# Shaping a nanobody against a darcynin family protein

Our target was a darcynin family protein from Streptomycetaceae, possibly a single domain of it. The site was a largely helical surface, mixing hydrophobic and charged side chains and bordered by strands and loops. Every structure here was computed, and every effect on binding is an estimate that no experiment has tested.

Target sequence: MTYTILLTCDFAPSWLAFSRAERKRYRAEHVLPVFARHAGRITARFYDSESFHAEFSDLIRLETERLEHYFLLIEELRDCPLLVEGHVELRESFIAVENGYRVIPEAVLGTPTDTAARRSTDKELI

Starting nanobody: QVQLVESGGGLVQPGGSLRLSCAASGISLENTSHGWYRQAPGKQRELVARSRLTGTIKYADSVKGRFTISRDNDKSTVYLQMNSLKPEDTAVYYCNIREYVFRPGSIPQSWGQGTQVTVSS

Predicted starting complex, target first:
Amino acid sequence: MTYTILLTCDFAPSWLAFSRAERKRYRAEHVLPVFARHAGRITARFYDSESFHAEFSDLIRLETERLEHYFLLIEELRDCPLLVEGHVELRESFIAVENGYRVIPEAVLGTPTDTAARRSTDKELI
Amino acid sequence: QVQLVESGGGLVQPGGSLRLSCAASGISLENTSHGWYRQAPGKQRELVARSRLTGTIKYADSVKGRFTISRDNDKSTVYLQMNSLKPEDTAVYYCNIREYVFRPGSIPQSWGQGTQVTVSS
């Protein structure tokens, strides 16, 4: 069973004020290693959202067989300087649960069960 | 509605101790992770200590061995014991709680309003 999670990223003016080179360096140094540490347990696809609003430049699709892997990823990601310092905020995760909205009584950590799937593209920017 | 109220800050001499409390209402601490962050004037907010959902604890290098994070689930309260305080620890300290529930929607997090810690002679 595969869980699919959609995250959107909001970028504060402080992040947008960095140069493109600085943003790329920041991602490579602080963000991508977090995803790499979880790569065997969670698949990430990055979108560049071409919305009419600058705040919606990134969408991330995550897939995992255990929801605890998503929780561990988010814990590490939210503790990286980019999010701690407020340059980026993660908005709303949506979990598509295959087999309907089965309430899993053991949304108890360490006892994972079930679900979900999704599409891909490249992440961008900011 | 989740509310976090920090307390226990104040003025203390270098080498002193303080214990910060974060009272959480509207949430059970089961299935949560919690942490303490700080921000000095003109500086960026930084992680101080976090107790993760798995029970793994992370401390900033600058506070390791001096600070201890803990919680009391029955009182819905998170603590930060701060020993051997230094002037560099002067900041507003914020409590943060993340609730991990399995259902459609976001994984919410909540911030307190902060409590001032000042370390000076």
């Amino acid at each position: 069973m595969t869980y699919t999670i959609l995250l959107t990223c909001d970028f504060a003016p402080s992040w947008l004020a960095f140069s493109r080179a600085e943003r790329k360096r920041y991602r490579a140094e602080h963000v991508l290693p977090v995803f790499a540490r979880h790569a065997g347990r969670i698949t990430a696809r990055f979108y560049d959202s071409e919305s009419f609003h600058a705040e919606f430049s990134d969408l991330i699709r995550l897939e995992t067989e255990r929801l605890e892997h998503y929780f561990l990823l988010i814990e590490e990601l939210r503790d990286c300087p980019l999010l701690v310092e407020g340059h980026v905020e993660l908005r709303e995760s949506f979990i598509a649960v295959e087999n309907g909205y089965r309430v899993i009584p053991e949304a108890v950590l360490g006892t994972p069960t079930d679900t979900a799937a999704r599409r891909s593209t490249d992440k961008e920017l900011i | 509605q989740v509310q976090l109220v920090e307390s226990g800050g104040g003025l203390v001499q270098p080498g002193g101790s303080l214990r910060l409390s974060c009272a959480a209402s509207g949430i059970s601490l089961e299935n949560t992770s919690h942490g303490w962050y700080r921000q000095a004037p003109g500086k960026q907010r930084e992680l101080v200590a976090r107790s993760r959902l798995t029970g793994t604890i992370k401390y900033a290098d600058s506070v390791k061995g001096r600070f201890t994070i803990s919680r009391d689930n029955d009182k819905s309260t998170v603590y930060l014991q701060m020993n051997s305080l230094k002037p560099e620890d002067t900041a507003v300290y914020y409590c943060n709680i993340r609730e991990y529930v399995f259902r459609p929607g976001s994984i919410p997090q909540s911030w307190g309003q902060g409590t001032q810690v000042t370390v000076s002679s």

Numbering runs sequentially along each chain, not by an antibody scheme. At the start, the binder's CDR3 loop lay against target L67, Y70, F71 and I95, while its R50, R52 and R98 formed salt bridges with the acidic target pair E75 and D79, beside target R78. Each candidate added mutations to the binder and was compared with the baseline, the best design up to that point.

## Y100F, P104Y, S106L and I107V

We began in CDR3. Y100 lay against target F71 and hydrogen-bonded to E75, P104 had no steady partner, S106 met target E92, and I107 rested on target Y70 and F71.

Computed binding went up, making this the baseline. In a shifted pose, F100 kept its packing without the hydrogen bond, L106 contacted target E92 and S93, and V107 met F71 and I74, while Y104 stayed free. Better hydrophobic fit may have contributed, though no mutation was isolated.

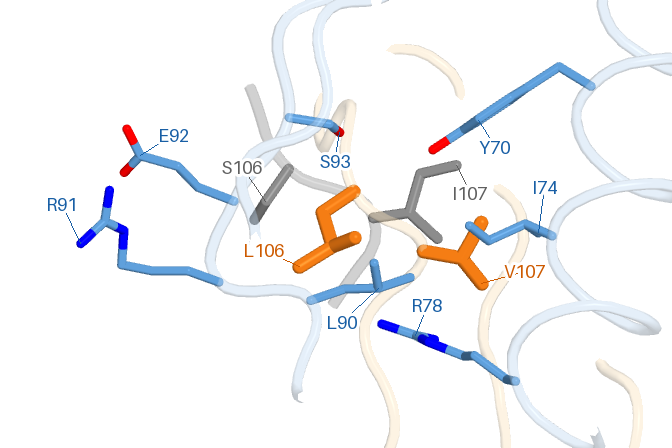
I107V and S106L near target Y70, I74, R78, E92 and S93, with old side chains gray, new ones orange and target residues blue. Only one of the repeated predictions is pictured each time, with dashes for its possible hydrogen bonds; the discussion ignores those that don't recur across predictions.

## R50Y and Q109E

R50, in CDR2, formed salt bridges with target E75 and D79, while Q109, in CDR3, only grazed target R78.

The result was a large predicted loss, and the complex could not be modeled reliably. Removing a positive charge and adding a negative one may have suited this acidic patch poorly.

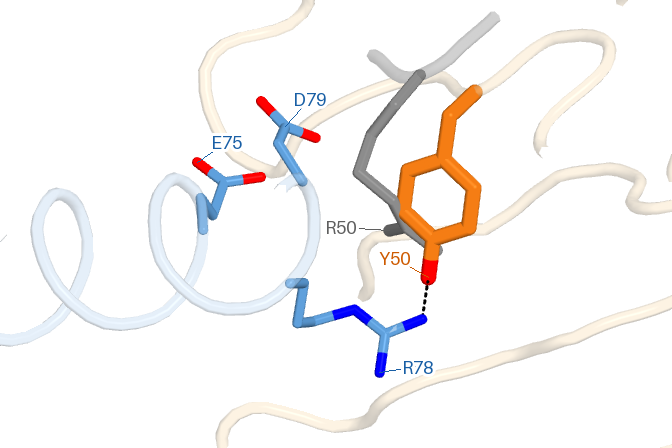
R50Y with target E75, R78 and D79.

## R50W, F100L, F102L and R103N

Here tryptophan replaced that same arginine. In CDR3, F100 had contacted target F71 and E75, F102 had covered target L67, I95 and I104, and R103 had no lasting contact.

This candidate scored far below the baseline, with no dependable pose. Giving up the salt bridges and shrinking the aromatic side chains were both plausible costs.

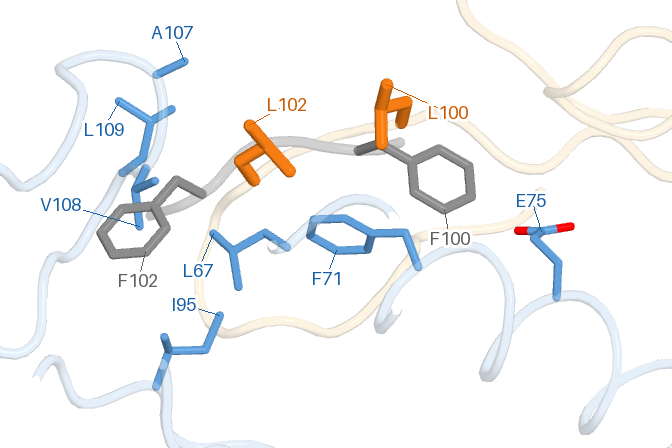
F102L and F100L among target L67, F71, E75 and I95.

## R98L, F100Y and G105Q

R98, early in CDR3, paired with target E75 and D79 but also lay against the like-charged R78. F100 sat on target F71, and the backbone of G105 hydrogen-bonded to target Y70 and S93.

By the model, this nanobody was much less likely to bind, and its placement was uncertain. Glutamine might have crowded a close backbone approach, but the causes could not be separated.

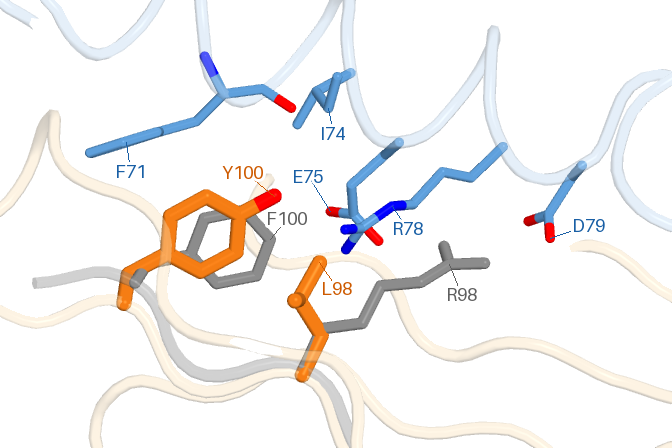
R98L and F100Y, overlaid on the earlier pose, beside target F71, E75, R78 and D79.

## F102Y, R103E and P108R

F102 lay on target L67, I95 and I104, whereas its CDR3 companions R103 and P108 had no steady partners.

These mutations were expected to enhance affinity and were carried forward. The pose shifted, bringing Y102 against target E68 and F71, perhaps because its hydroxyl suited a more polar setting. E103 remained free and R108 only brushed target V108, so the contacts did not clearly explain the gain.

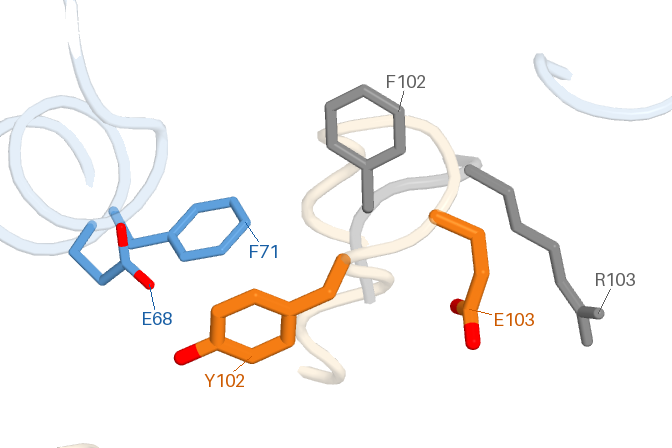
F102Y and R103E, with the old binder overlaid on the new pose, and target E68 and F71.

## L53Y, Y102M and V107L

L53, in CDR2, touched target F71 and made a backbone hydrogen bond to E75. Y102 met target E68 and F71, and V107 fitted against target Y70, F71 and I74.

Computed binding went down. Y53 preserved the leucine's contacts, but in the altered pose M102 lost target E68, and L107 lost Y70 and F71 while its backbone bond moved from E92 to R78. Reduced packing by CDR3 was a likely cause.

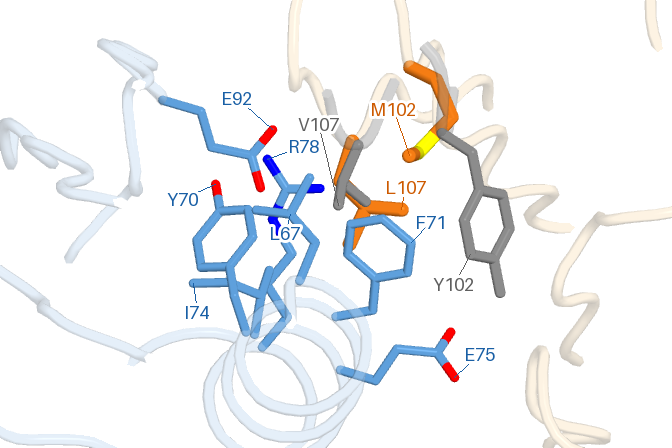
V107L and Y102M near target L67, Y70, F71, I74 and E92.

## R50S and R108G

R50 was still paired with target E75 and D79, and R108 was just within reach of target V108.

The candidate fell far below the baseline in predicted binding. S50 managed a hydrogen bond to target D79, but a short, neutral side chain could not form salt bridges. G108 had no steady contact, and as the binder moved, V107 lost its hold on target F71, I74 and E92, which probably added to the cost.

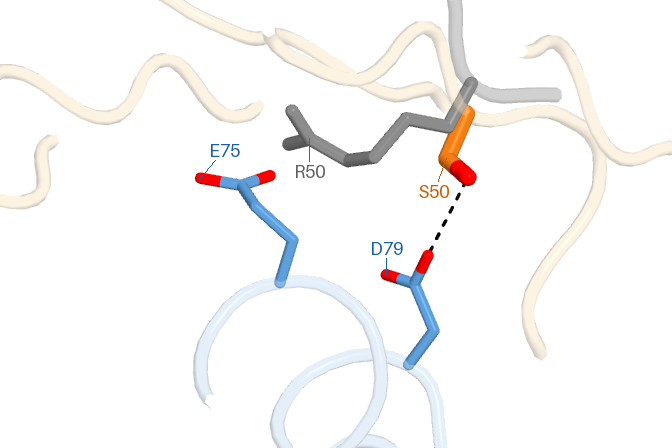
R50S with target E75 and D79.

## F100Y, Y102M and Q109E

All of these sat in CDR3, where F100 contacted target F71 and E75, Y102 met E68 and F71, and Q109 now leaned on R78.

The combination was expected to reduce affinity sharply. Y100 regained its hydrogen bond to target E75, but the pose changed: M102 and V107 both left F71, and E109 found no steady partner. The restored bond apparently could not offset the lost packing.

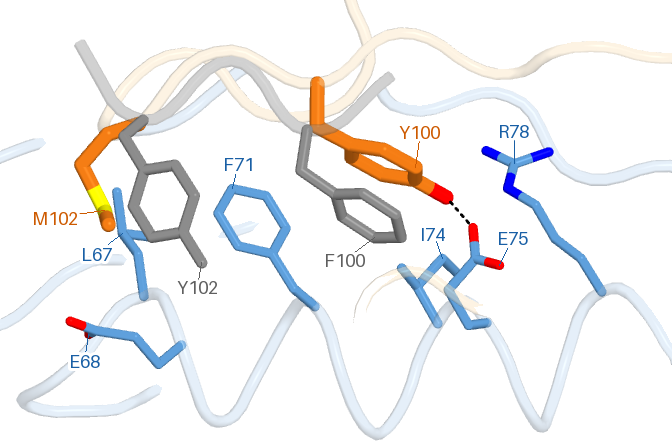
F100Y and Y102M near target E68, F71, I74 and E75.

## F100Y, Y102W, G105F and Q109N

The same CDR3 positions changed again, giving up F100 and Y102 on target F71 and Q109 on target R78. So did G105, which skimmed target L67, Y70, F71, E92 and I95.

Computed binding dropped steeply, and no trustworthy pose emerged. With so much target surface near the glycine, phenylalanine may have had no room, particularly alongside tryptophan.

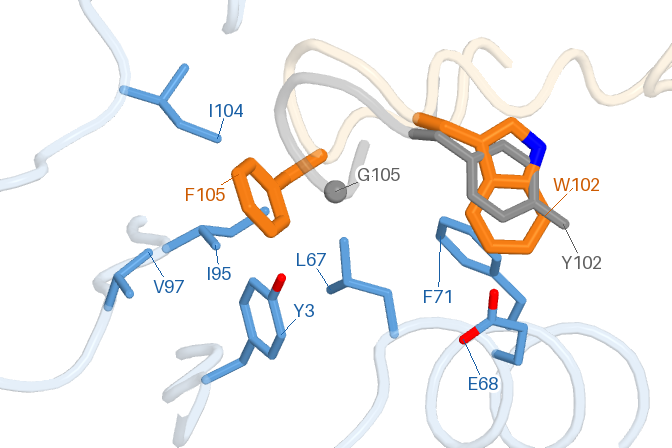
G105F and Y102W, overlaid on the earlier pose, among target L67, E68, F71 and I95.

## G105P and Q109E

Proline replaced the glycine that skimmed the target's hydrophobic patch, and glutamate replaced the glutamine resting on target R78.

This was a predicted gain, and it became the baseline. In the adjusted pose, E109 formed a salt bridge with target R78, R52 gained one with target E76, and Y102 added contacts with target L67 and E68. P105 only grazed target E92, but may have stiffened the loop. Since Q109E had also appeared in poorly scoring candidates, any benefit seemed to depend on context.

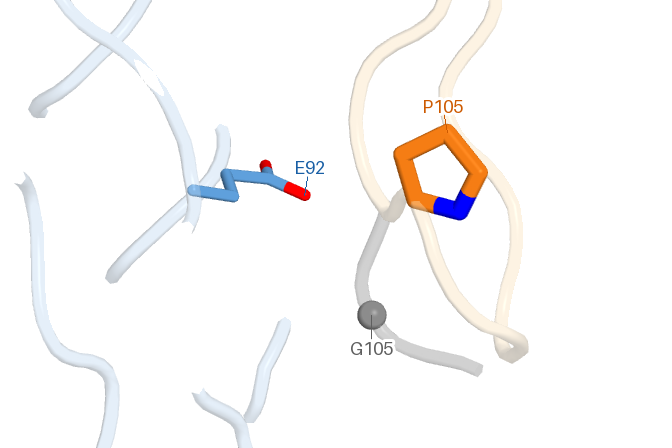
G105P, with the old binder overlaid on the new pose, beside target E92.

## S33A, R50G and F100G

These positions converged on target E75. S33, in CDR1, hydrogen-bonded to it, R50 formed a salt bridge, and F100 lay against both it and target F71.

The model rated binding far less likely and gave no reliable pose. Stripping away these side chains probably removed polar pairing and packing together.

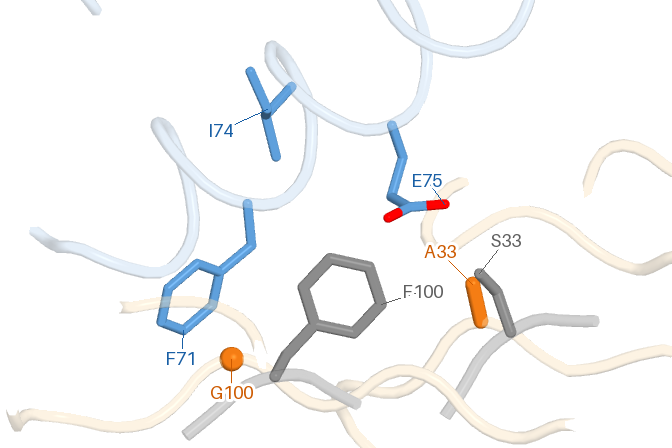
F100G and S33A near target F71, I74 and E75.

## R98L, V101N and E109D

Within CDR3, R98 paired with target D79 while pressing against R78, V101 brushed target F71, and E109 formed its salt bridge with R78.

The candidate scored above the baseline and replaced it. L98 settled against target E75 and R78, D109 kept the salt bridge, and N101 stayed peripheral. Binder Y37 gained packing on R78, although R50 and R52 lost their bridges to E75 and E76, respectively. Leucine may have relieved repulsion with R78, but the earlier predicted loss involving R98L showed that this alone guaranteed nothing.

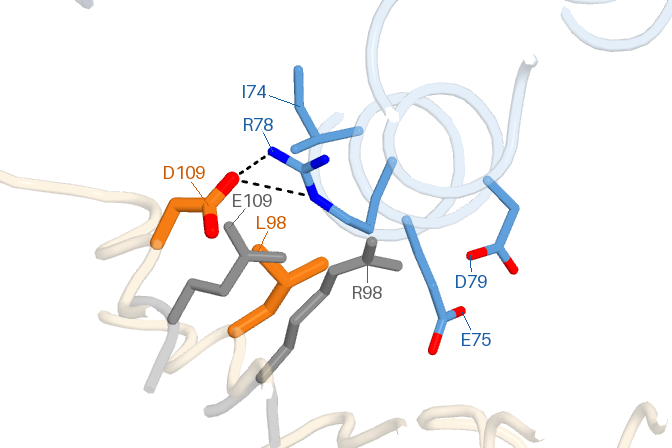
R98L and E109D among target I74, E75, R78 and D79.

## R50M, N96Y, Y102F and L106W

By now R50 only grazed target E75, R78 and D79, and N96, at the base of CDR3, brushed R78. Y102 covered target L67 and F71, while L106 nestled among target I5, L67, Y70 and I95.

A large predicted loss followed, with no credible pose. Tryptophan may have overfilled the space that leucine occupied, though the other mutations could also have mattered.

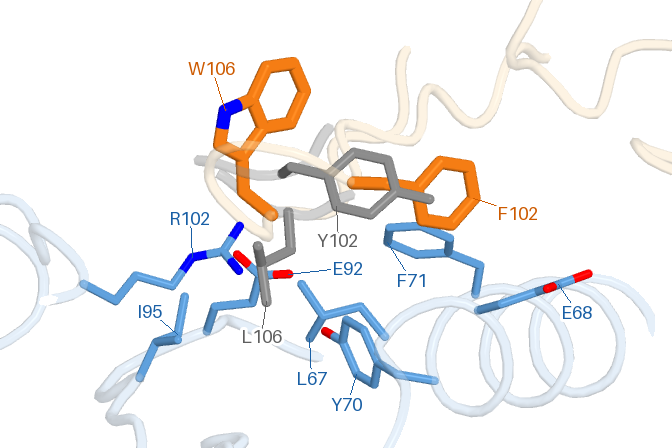
Y102F and L106W, overlaid on the earlier pose, near target L67, Y70, F71 and I95.

## R50H, L53K and F100L

These mutations replaced the lightly engaged R50, the L53 whose backbone bonded to target E75, and the F100 resting on target F71.

Computed binding went down sharply. The pose moved, with H50 hydrogen-bonding to target D79 and L100 still touching F71. However, K53 lost the backbone bond and L106 left target I5, suggesting a poorer fit across the site.

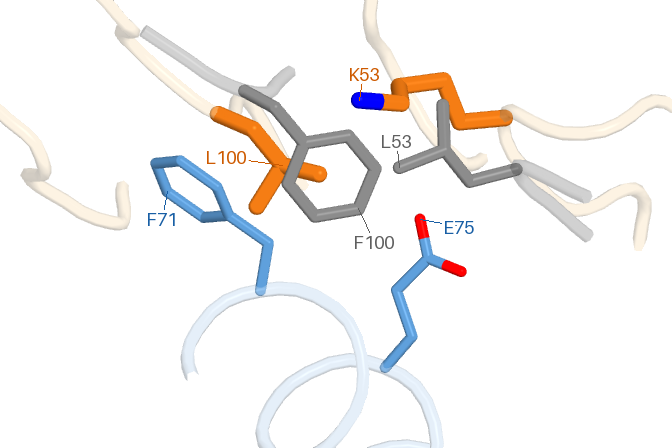
F100L and L53K beside target F71 and E75.

## R50Y, S51D and Y104T

In CDR2, R50 and S51 both lightly touched target E75. In CDR3, Y104 had come to lie on target I95 and P105.

This design scored far below the baseline. Neither Y50 nor D51 held a contact, T104 met target I95 and I104, and the shifted framework lost Y37's packing on target R78 and R45's bond to target V84. A more negative CDR2 may have been unwelcome near the target's acidic pair.

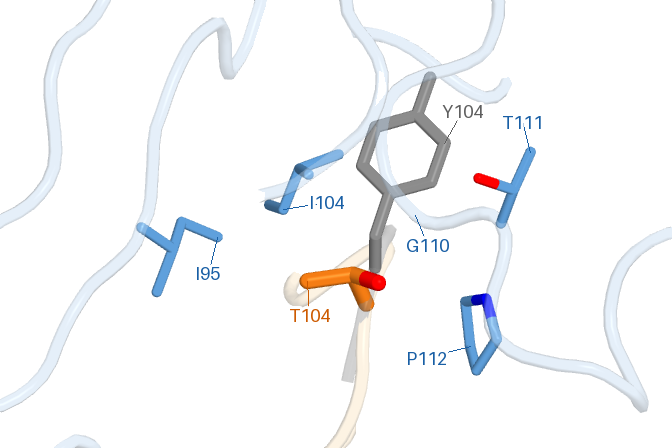
Y104T, with the old binder overlaid on the new pose, near target I95 and I104.

## What the predictions favor

The best design was the candidate that added R98L, V101N and E109D. It scored far above the starting nanobody, with a confidently modeled interface.

Final nanobody: QVQLVESGGGLVQPGGSLRLSCAASGISLENTSHGWYRQAPGKQRELVARSRLTGTIKYADSVKGRFTISRDNDKSTVYLQMNSLKPEDTAVYYCNILEFNYEYPLVRDSWGQGTQVTVSS

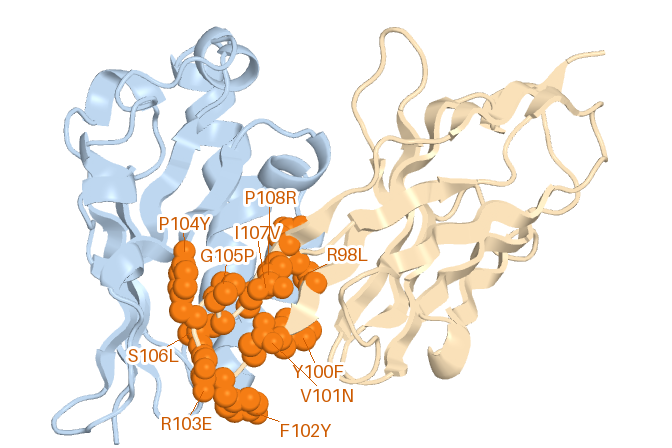
The whole final complex, with the target pale blue, the binder pale orange and side chains that differ from the start as orange spheres.

The predictions favored a CDR3 that covered the target's hydrophobic patch: aromatic F100 and Y102 on target F71, Y104 on I95 and P105, and aliphatic L106 and V107 around Y70. Target R78 was best met by binder L98 and an acidic residue at 109. Target E75 and D79 called for hydrogen-bond donors and positive charge, supplied by binder S33, Y37, R52 and the L53 backbone, while framework Q44 and R45 met target E85 and V84.

The predictions argued against replacing binder R50. Every candidate that did so scored far lower, even after its salt bridges had faded, possibly because its charge still complemented the site. They also disfavored candidates that swapped out F100, put methionine at 102, or placed large side chains at 105 or 106. Because mutations always came in groups, each of these preferences remains an inference.